# Side-chain swaps in a nanobody against a Chitinimonas porin family protein

The target, a porin family protein from Chitinimonas: MNKLMIRPLFLGTLLAAAVGVQAEGSVPHPSLRFMMTAGITGGGDKIDEIQFKNGGSTNVTGGGRASIGAGVQWQPEDTPVIVQATVNYHFSGVFADNGSANFSRIPVELMAFYKLNDQWRVGGGVRYVFAPSYSYDVDGDYNYDVDFKNTVGGVVEVGYAFTPNVVVGLRYVKEEYELKNFKSSKKFDGSHVGLTGSYIF

The starting nanobody, numbered sequentially along its chain: EVQLVESGGGLVQAGGSLRLSCAASGSLSNVIIEGWYRQAPGKQRVVVASILLDGTTKYSNSVKGRFTISRDNAKNTVYLQMNSLKPEDTAVYYCWLKKLQSPPYWGQGTQVTVSS

Computed backbone of the complex, before any changes:
Amino acid sequence: MNKLMIRPLFLGTLLAAAVGVQAEGSVPHPSLRFMMTAGITGGGDKIDEIQFKNGGSTNVTGGGRASIGAGVQWQPEDTPVIVQATVNYHFSGVFADNGSANFSRIPVELMAFYKLNDQWRVGGGVRYVFAPSYSYDVDGDYNYDVDFKNTVGGVVEVGYAFTPNVVVGLRYVKEEYELKNFKSSKKFDGSHVGLTGSYIF
Amino acid sequence: EVQLVESGGGLVQAGGSLRLSCAASGSLSNVIIEGWYRQAPGKQRVVVASILLDGTTKYSNSVKGRFTISRDNAKNTVYLQMNSLKPEDTAVYYCWLKKLQSPPYWGQGTQVTVSS
């Protein structure tokens, strides 16, 4: 309702903002590009040890094993700054003929990088981890899911751009997980080292 | 370590009821699911009922509507109320529980015999 009054009073300002948008528009708009990322990760506490009926066993860890994600990259022109926002699926799974066990989570990441040159970048950010969950489902056996509280982690990363479109990164993530609805707040270390590959479209 | 002690088994006529109890002791941190298995003579051990950390219960199709699993957290005890018992419910019933980071723990078993 009062927006119309502000907008007509802004007609000169909108013309000055259109001139100012033209002046800002004479500054190139930052490229906003889609990106995809994938990675392998290792570290953290053992969440569970899984024994197979064929005699083998293996571990599901809090910081492992693989991630895939998609998002956007914003790179303002004439700055060494890169900003990325991604949604990711990060999982540590064991899959067998008779069932599976998997620790999975959905991190949303906000990263900022400083370009050292055309190849190298250093950065850091925050990682909000949605819906961490451990599931166990084996044929003819019990099954369950346990949920962890959403958590916040920190990320540091060094990246190398092979091309403007292809970037490889080495990162460290610090984060912890805590069981949901459990009175004793045992924490599981989810901290990890990761090797990532990103494609910027 | 966890120790599990079952009780409440015995002989009962068809249509009757029994209540099994499983008292847990020892290190009970990170218990995420508990339940009951049974093994009939000459058959494999199969799941009967389970109760998850959040209180969600699950039952095999053969016992739904007749059996109820419950937990008393103050006593660290899980119960199996078995109603409308049938001769085919005759088995050794095993209490079990699962802690995160460890294999499942099993009780010694308690015999339930349902006579026709």

All structures and outcomes here are computed predictions, untested in the laboratory.

## Trial 1: L52F, K98L, L100P, Q101A

Problem: What happens when L52F in CDR2 joins K98L, L100P and Q101A in CDR3?

Solution: The swaps are predicted to destabilize the complex strongly, so the starting design remains the parent sequence, the one on which further swaps are made. They remove K98's salt bridge to target D48, L100's packing against target Y134, L179 and F188, and the Q101 side chain that lies against target I47. Proline may also distort the loop. The variant cannot be placed reliably, and no single swap can be blamed.

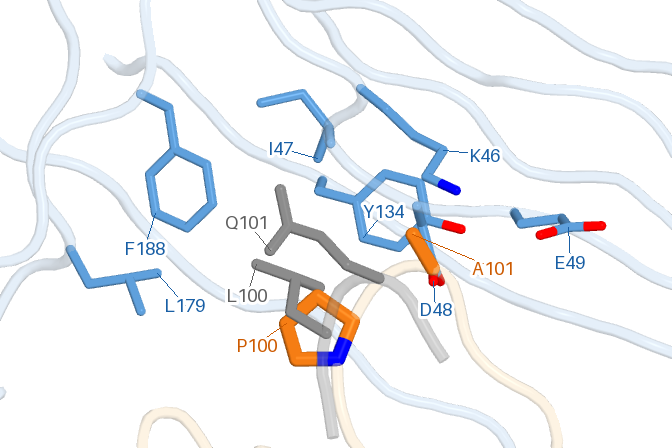
Q101A and L100P overlaid on the parent's pose near target I47, Y134 and F188, with old side chains gray, new ones orange and target residues blue. Each close-up shows one of several predicted models, with close polar atoms joined by dashes; the text counts only contacts that most of the models share.

## Trial 2: S29K, L53V, K58Q, K98Q

Problem: How does the binder fare with S29K in CDR1, L53V and K58Q in CDR2, and K98Q in CDR3?

Solution: It is a much poorer predicted binder, with no dependable placement. In the parent sequence, S29 grazes target F182, L53 rests against it, and K58 hydrogen-bonds to target N143. Neutral glutamine cannot reproduce K98's salt bridge to target D48, one plausible cost among several.

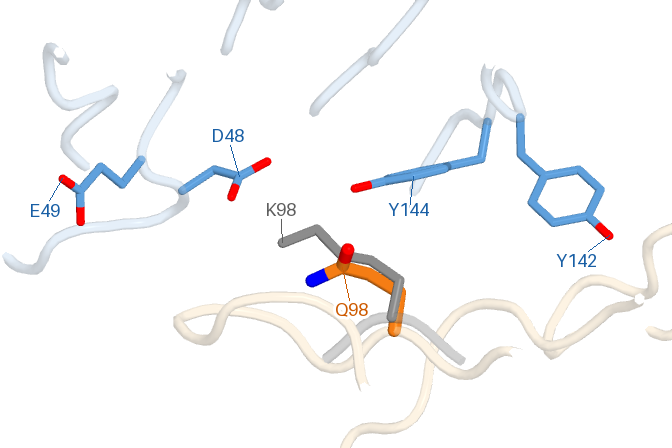
K98Q beside target D48, Y142 and Y144.

## Trial 3: K58Y, Q101I

Problem: What follows from two more hydrophobic side chains, K58Y and Q101I?

Solution: The pair is predicted to destabilize the complex. Q101 combines packing against target I47 and F188 with hydrogen bonds to target K186 and the backbone at K46 and I47. Isoleucine has no polar tip, and K58's bond to target N143 is also at risk. Either could matter, but the new geometry is uncertain.

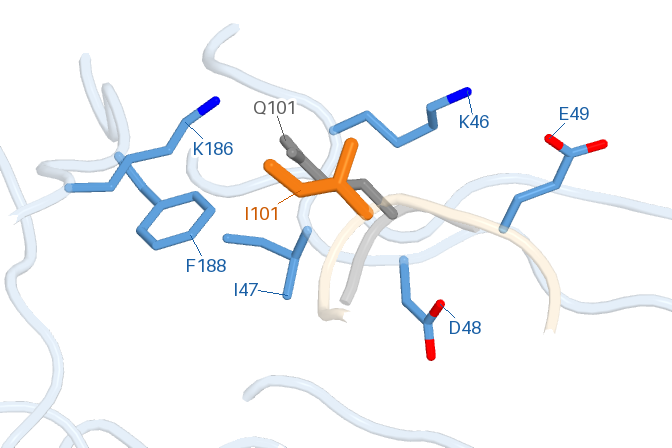
Q101I among target K46, I47, K186 and F188.

## Trial 4: S29G, I33L, L100M, S102G

Problem: What do S29G and I33L in CDR1 do alongside L100M and S102G in CDR3?

Solution: Predicted binding is essentially unchanged, and the parent sequence stays. L33 adds target Y142 to its contact with Y144. Flexible M100 keeps leucine's partners and also reaches target V146 and F148. The glycines replace serines at the fringe of the interface. Q101 loses its backbone hydrogen bond to target I47, which may offset the extra packing.

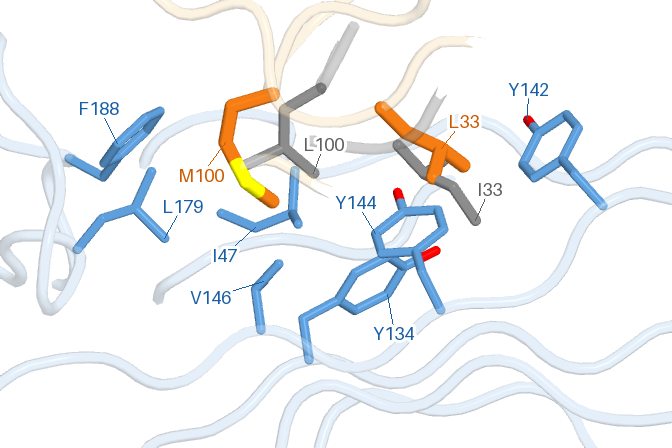
L100M and I33L with target Y142, Y144, V146 and F188.

## Trial 5: N30H, K58T

Problem: How does N30H in CDR1 combine with K58T in CDR2?

Solution: The predicted stability of the complex holds level, and neither swap is kept. Where N30 only brushed the target, H30 lies against target L179, F182 and K186 and hydrogen-bonds to the S184 backbone. Binder I33 also gains target Y142. The short T58, however, loses the bond to target N143, so gain and loss may cancel.

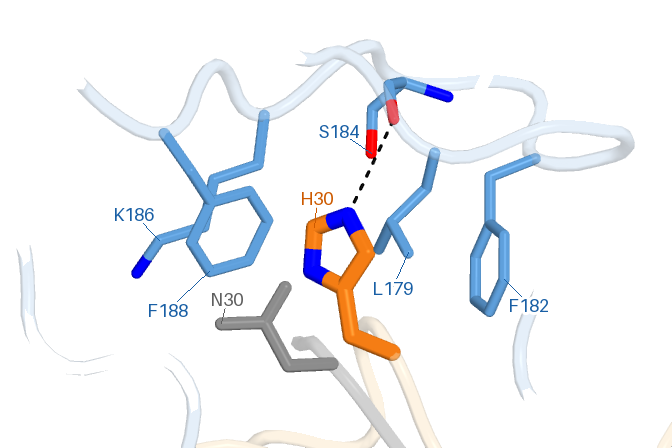
N30H near target L179, F182, S184 and K186.

## Trial 6: L52I, L100E

Problem: What is the effect of L52I in CDR2 together with L100E in CDR3?

Solution: The result is a far poorer predicted binder, whose position is unresolved. L100 normally sits among target Y134, L179 and F188, and burying a charged glutamate there would probably be costly. L52I could also disturb packing against target Y144.

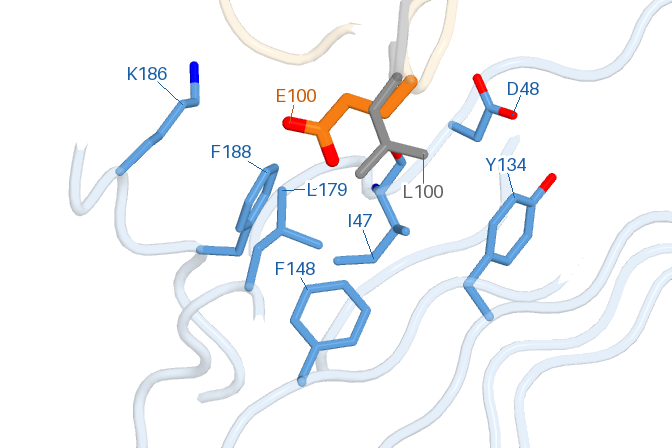
L100E overlaid on the parent's pose among target Y134, F148, L179 and F188.

## Trial 7: N30V, L53I, K58G, K98T

Problem: What comes of changing all three loops with N30V, L53I, K58G and K98T?

Solution: The set is predicted to destabilize the complex severely. Glycine cannot make K58's side-chain bond to target N143, and threonine lacks the charge and reach that K98 uses at target D48 and Y144. These losses seem likelier causes than the changes at binder positions 30 and 53, near target F182, but there is no trustworthy structure to check.

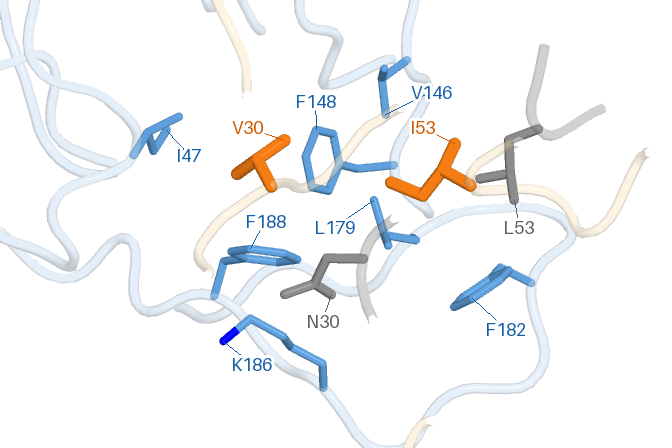
L53I and N30V around target L179, F182 and K186.

## Trial 8: Q101Y, P104Y

Problem: How does CDR3 respond to two tyrosines, Q101Y and P104Y?

Solution: They make a poorer predicted binder. Tyrosine replaces both Q101's amide, near target K46 and K186, and the compact P104 ring against target Y142. Added bulk or a looser loop could be responsible, though the new contacts cannot be assigned.

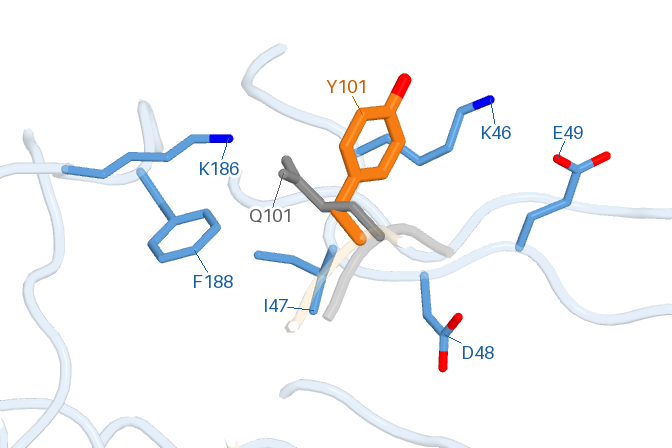
Q101Y next to target K46, I47 and K186.

## Trial 9: S29G, I33T, L53I, K99R

Problem: Where do S29G, I33T, L53I and the CDR3 swap K99R leave the design?

Solution: It is about as good a predicted binder as the parent sequence, which is retained. T33 still meets target Y144, and I53 still meets target F182. G29 has no lasting contact, while R99, like the lysine, only skims target D48. Binder Q101 gains packing against target K46. The swaps appear tolerable because they preserve packing or lie at the edge.

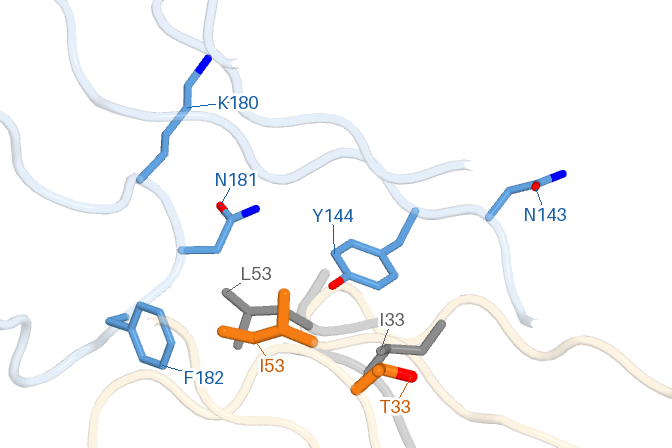
I33T and L53I with target Y144 and F182.

## Trial 10: I32V, K58R

Problem: What do two conservative swaps, I32V in CDR1 and K58R in CDR2, produce?

Solution: They are predicted to stabilize the complex, and both enter the parent sequence. The smaller V32 keeps isoleucine's contacts with target Y144 and V146. R58 retains the hydrogen bond to target N143 and also engages that residue's backbone, as arginine's broad guanidinium group allows. This may explain the gain, although neither swap is tested alone. Nearby, binder K98 gains packing against target Y142 as binder Y37 loses it.

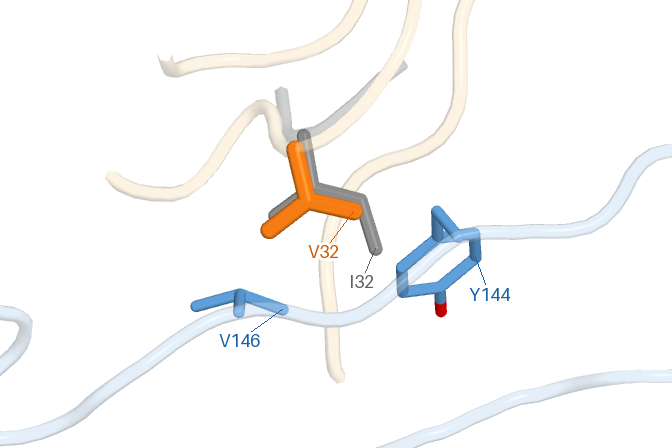
I32V beside target Y144 and V146.

## Trial 11: L28M, V32Y, Q101W, S102R

Problem: How do L28M and V32Y in CDR1 fare with Q101W and S102R in CDR3?

Solution: A large destabilization is predicted, and no reliable arrangement emerges. V32 already fits against target Y144 and V146, and Q101 against target I47 and F188, so big aromatic rings may crowd both sites. L28 and S102 had only glancing contact, with target F182 and D48 respectively.

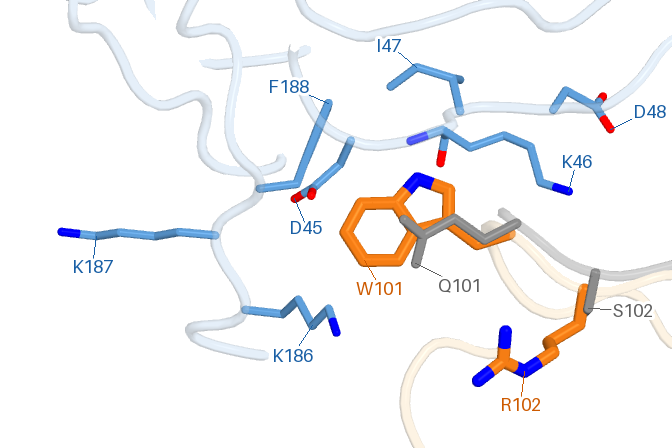
Q101W and S102R near target K46, I47, D48 and F188.

## Trial 12: N30H, L53A, W96Y, L100F

Problem: What happens when N30H returns with L53A in CDR2 and W96Y and L100F in CDR3?

Solution: This is a better predicted binder, and it becomes the parent sequence. H30 trades asparagine's contact with target F188 for packing against L179, F182 and K186, plus hydrogen bonds to S184. F100 leaves target Y134, keeps L179 and F188, and adds I47, F148 and K186, a largely nonpolar setting suited to a phenyl ring. The smaller A53 and Y96 still meet target F182 and Y142, respectively.

In the binder's framework, Y37 regains target Y142 and V47 reaches target G140 and D141. Meanwhile, Q101 gives up target F188 and its backbone bond to target I47. H30 and F100 are plausible sources of the gain, but their effects are not isolated.

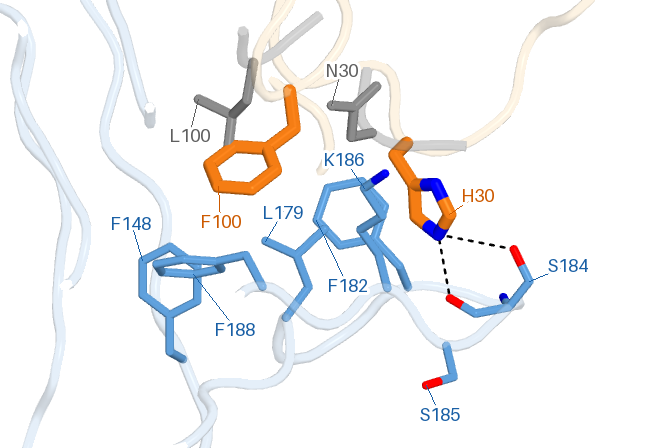
L100F and N30H among target F148, L179, F182, S184 and F188.

## Trial 13: S29G, V31S, I33L, L52F

Problem: What results from S29G, V31S and I33L in CDR1, plus L52F in CDR2?

Solution: The swaps are predicted to destabilize the complex greatly. Local contacts explain little: positions 29 and 31 stay peripheral, L33 keeps target Y142 and Y144, and F52 adds target N143 to Y144. Farther off, H30 loses its bond to the target S184 backbone and F100 loses target K186, suggesting a shift in how the binder sits.

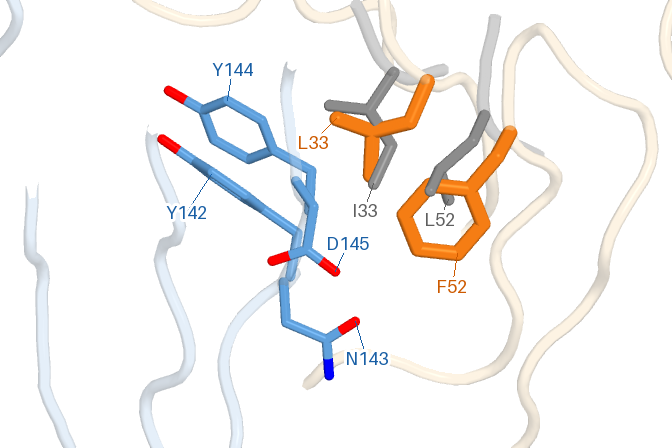
I33L and L52F along target Y142, N143 and Y144.

## Trial 14: V32T, S50D

Problem: How does added polarity, through V32T in CDR1 and S50D in CDR2, affect the design?

Solution: It gives a much poorer predicted binder. Threonine is close to valine in shape, yet T32 keeps only faint contact with target Y144 and V146, perhaps because its hydroxyl suits them poorly. D50 loses serine's light touch on target Y142 and finds no steady partner for its charge. The framework also slips: Y37 loses its bond to target D141 and its packing against Y142, and V47 leaves target G140. Q101's renewed contacts with target I47 and F188 do not compensate.

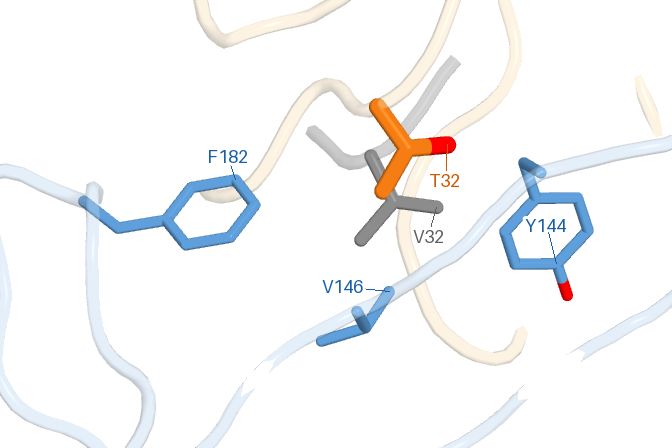
V32T with target Y144, V146 and F182.

## Trial 15: H30N, V32Y

Problem: What if CDR1 takes the reversion H30N together with V32Y?

Solution: The complex is predicted to be far less stable, and the binder's placement is unclear. The reversion removes the ring that lies against target L179, F182 and K186. Since earlier parent sequences accommodated N30, crowding by Y32 at target Y144 and V146 is a reasonable suspect, as in trial 11.

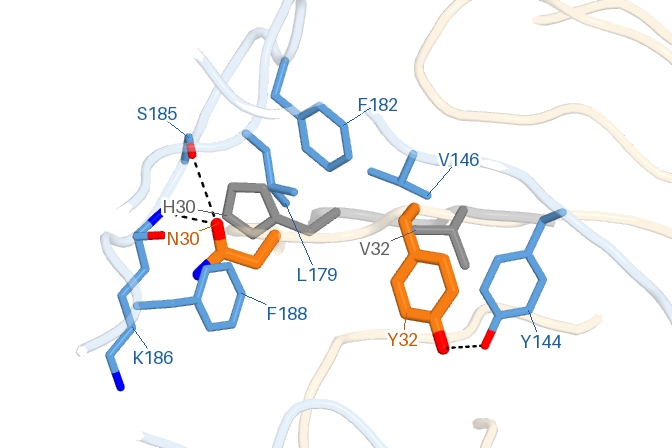
H30N and V32Y near target Y144, V146, L179 and F182.

## Trial 16: S29H, H30K, V31A, Y96W

Problem: How do S29H, H30K and V31A in CDR1 combine with the CDR3 reversion Y96W?

Solution: Together they make a far poorer predicted binder. K30 merely brushes histidine's packing partners and makes no hydrogen bond to target S184. Binder V47 and F100 also lose target G140 and K186, respectively. H29 and A31 remain marginal and W96 still meets target Y142, so the contacts point toward position 30 without proving it.

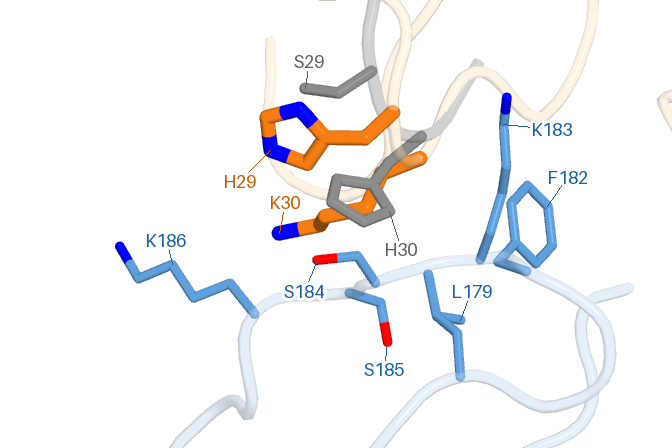
H30K and S29H beside target F182, S184 and K186.

## Trial 17: Q101F, P104M

Problem: What do the hydrophobic swaps Q101F and P104M do in CDR3?

Solution: They are predicted to destabilize the complex sharply. F101 lies against target K46, I47 and F188 but loses the hydrogen bond to the K46 backbone, while M104 keeps target Y142. Elsewhere, F100 exchanges target K186 for Y134, H30 loses its bond to the target S184 backbone, and V47 leaves target G140. Extra packing apparently cannot replace those interactions, and losing proline may loosen the loop.

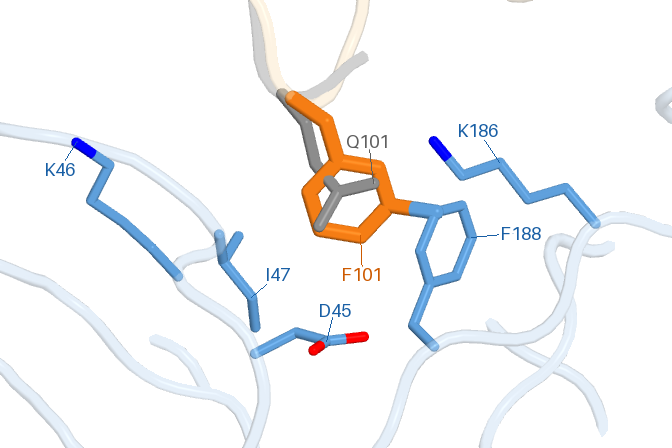
Q101F against target K46, I47 and F188.

## The design with N30H, I32V, L53A, K58R, W96Y and L100F

The best design comes from trial 12 and includes the swaps of trial 10. It is a far better predicted binder than the start, although its interface is modelled with only moderate confidence.

Its sequence: EVQLVESGGGLVQAGGSLRLSCAASGSLSHVVIEGWYRQAPGKQRVVVASILADGTTRYSNSVKGRFTISRDNAKNTVYLQMNSLKPEDTAVYYCYLKKFQSPPYWGQGTQVTVSS

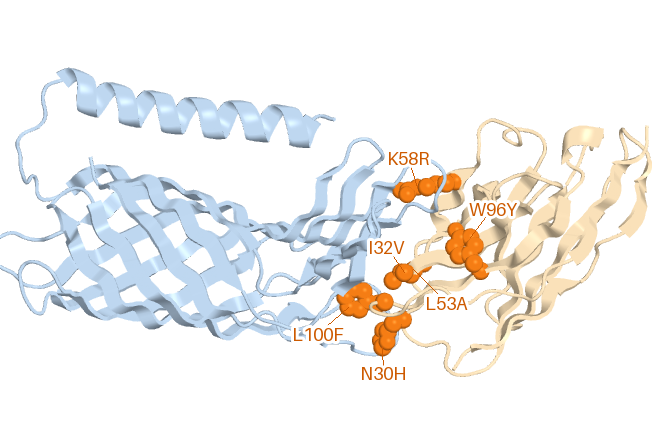
The whole final complex, with the target pale blue, the binder pale orange and side chains that differ from the start as orange spheres.

## What this target wants from a binder

The predictions favor nonpolar cover for target Y142 and Y144, supplied by binder V32, I33, Y37, L52, Y96, P104 and the long chain of K98. Position 32 appears to need a modest aliphatic residue. Every variant lacking K98 fares poorly, always alongside other swaps, although its salt bridge is absent from the final model.

Around target L179, F182 and F188, the predictions favor histidine at binder position 30, which both packs and hydrogen-bonds, and a large hydrophobic residue at 100. Polar contacts complete the interface: Y37 bonds to target D141, Q101 to the target K46 backbone, and R58 to the target N143 backbone, with a salt bridge to D145 in the final model. Binder positions 29, 33, 53, 99 and 102 tolerate some variation.

The predictions disfavor combinations that replace Q101, put glutamate or proline at 100, tyrosine or threonine at 32, or lysine at 30, or that alter S50, L52 or P104. Because every trial changes several residues, each of these preferences remains an inference.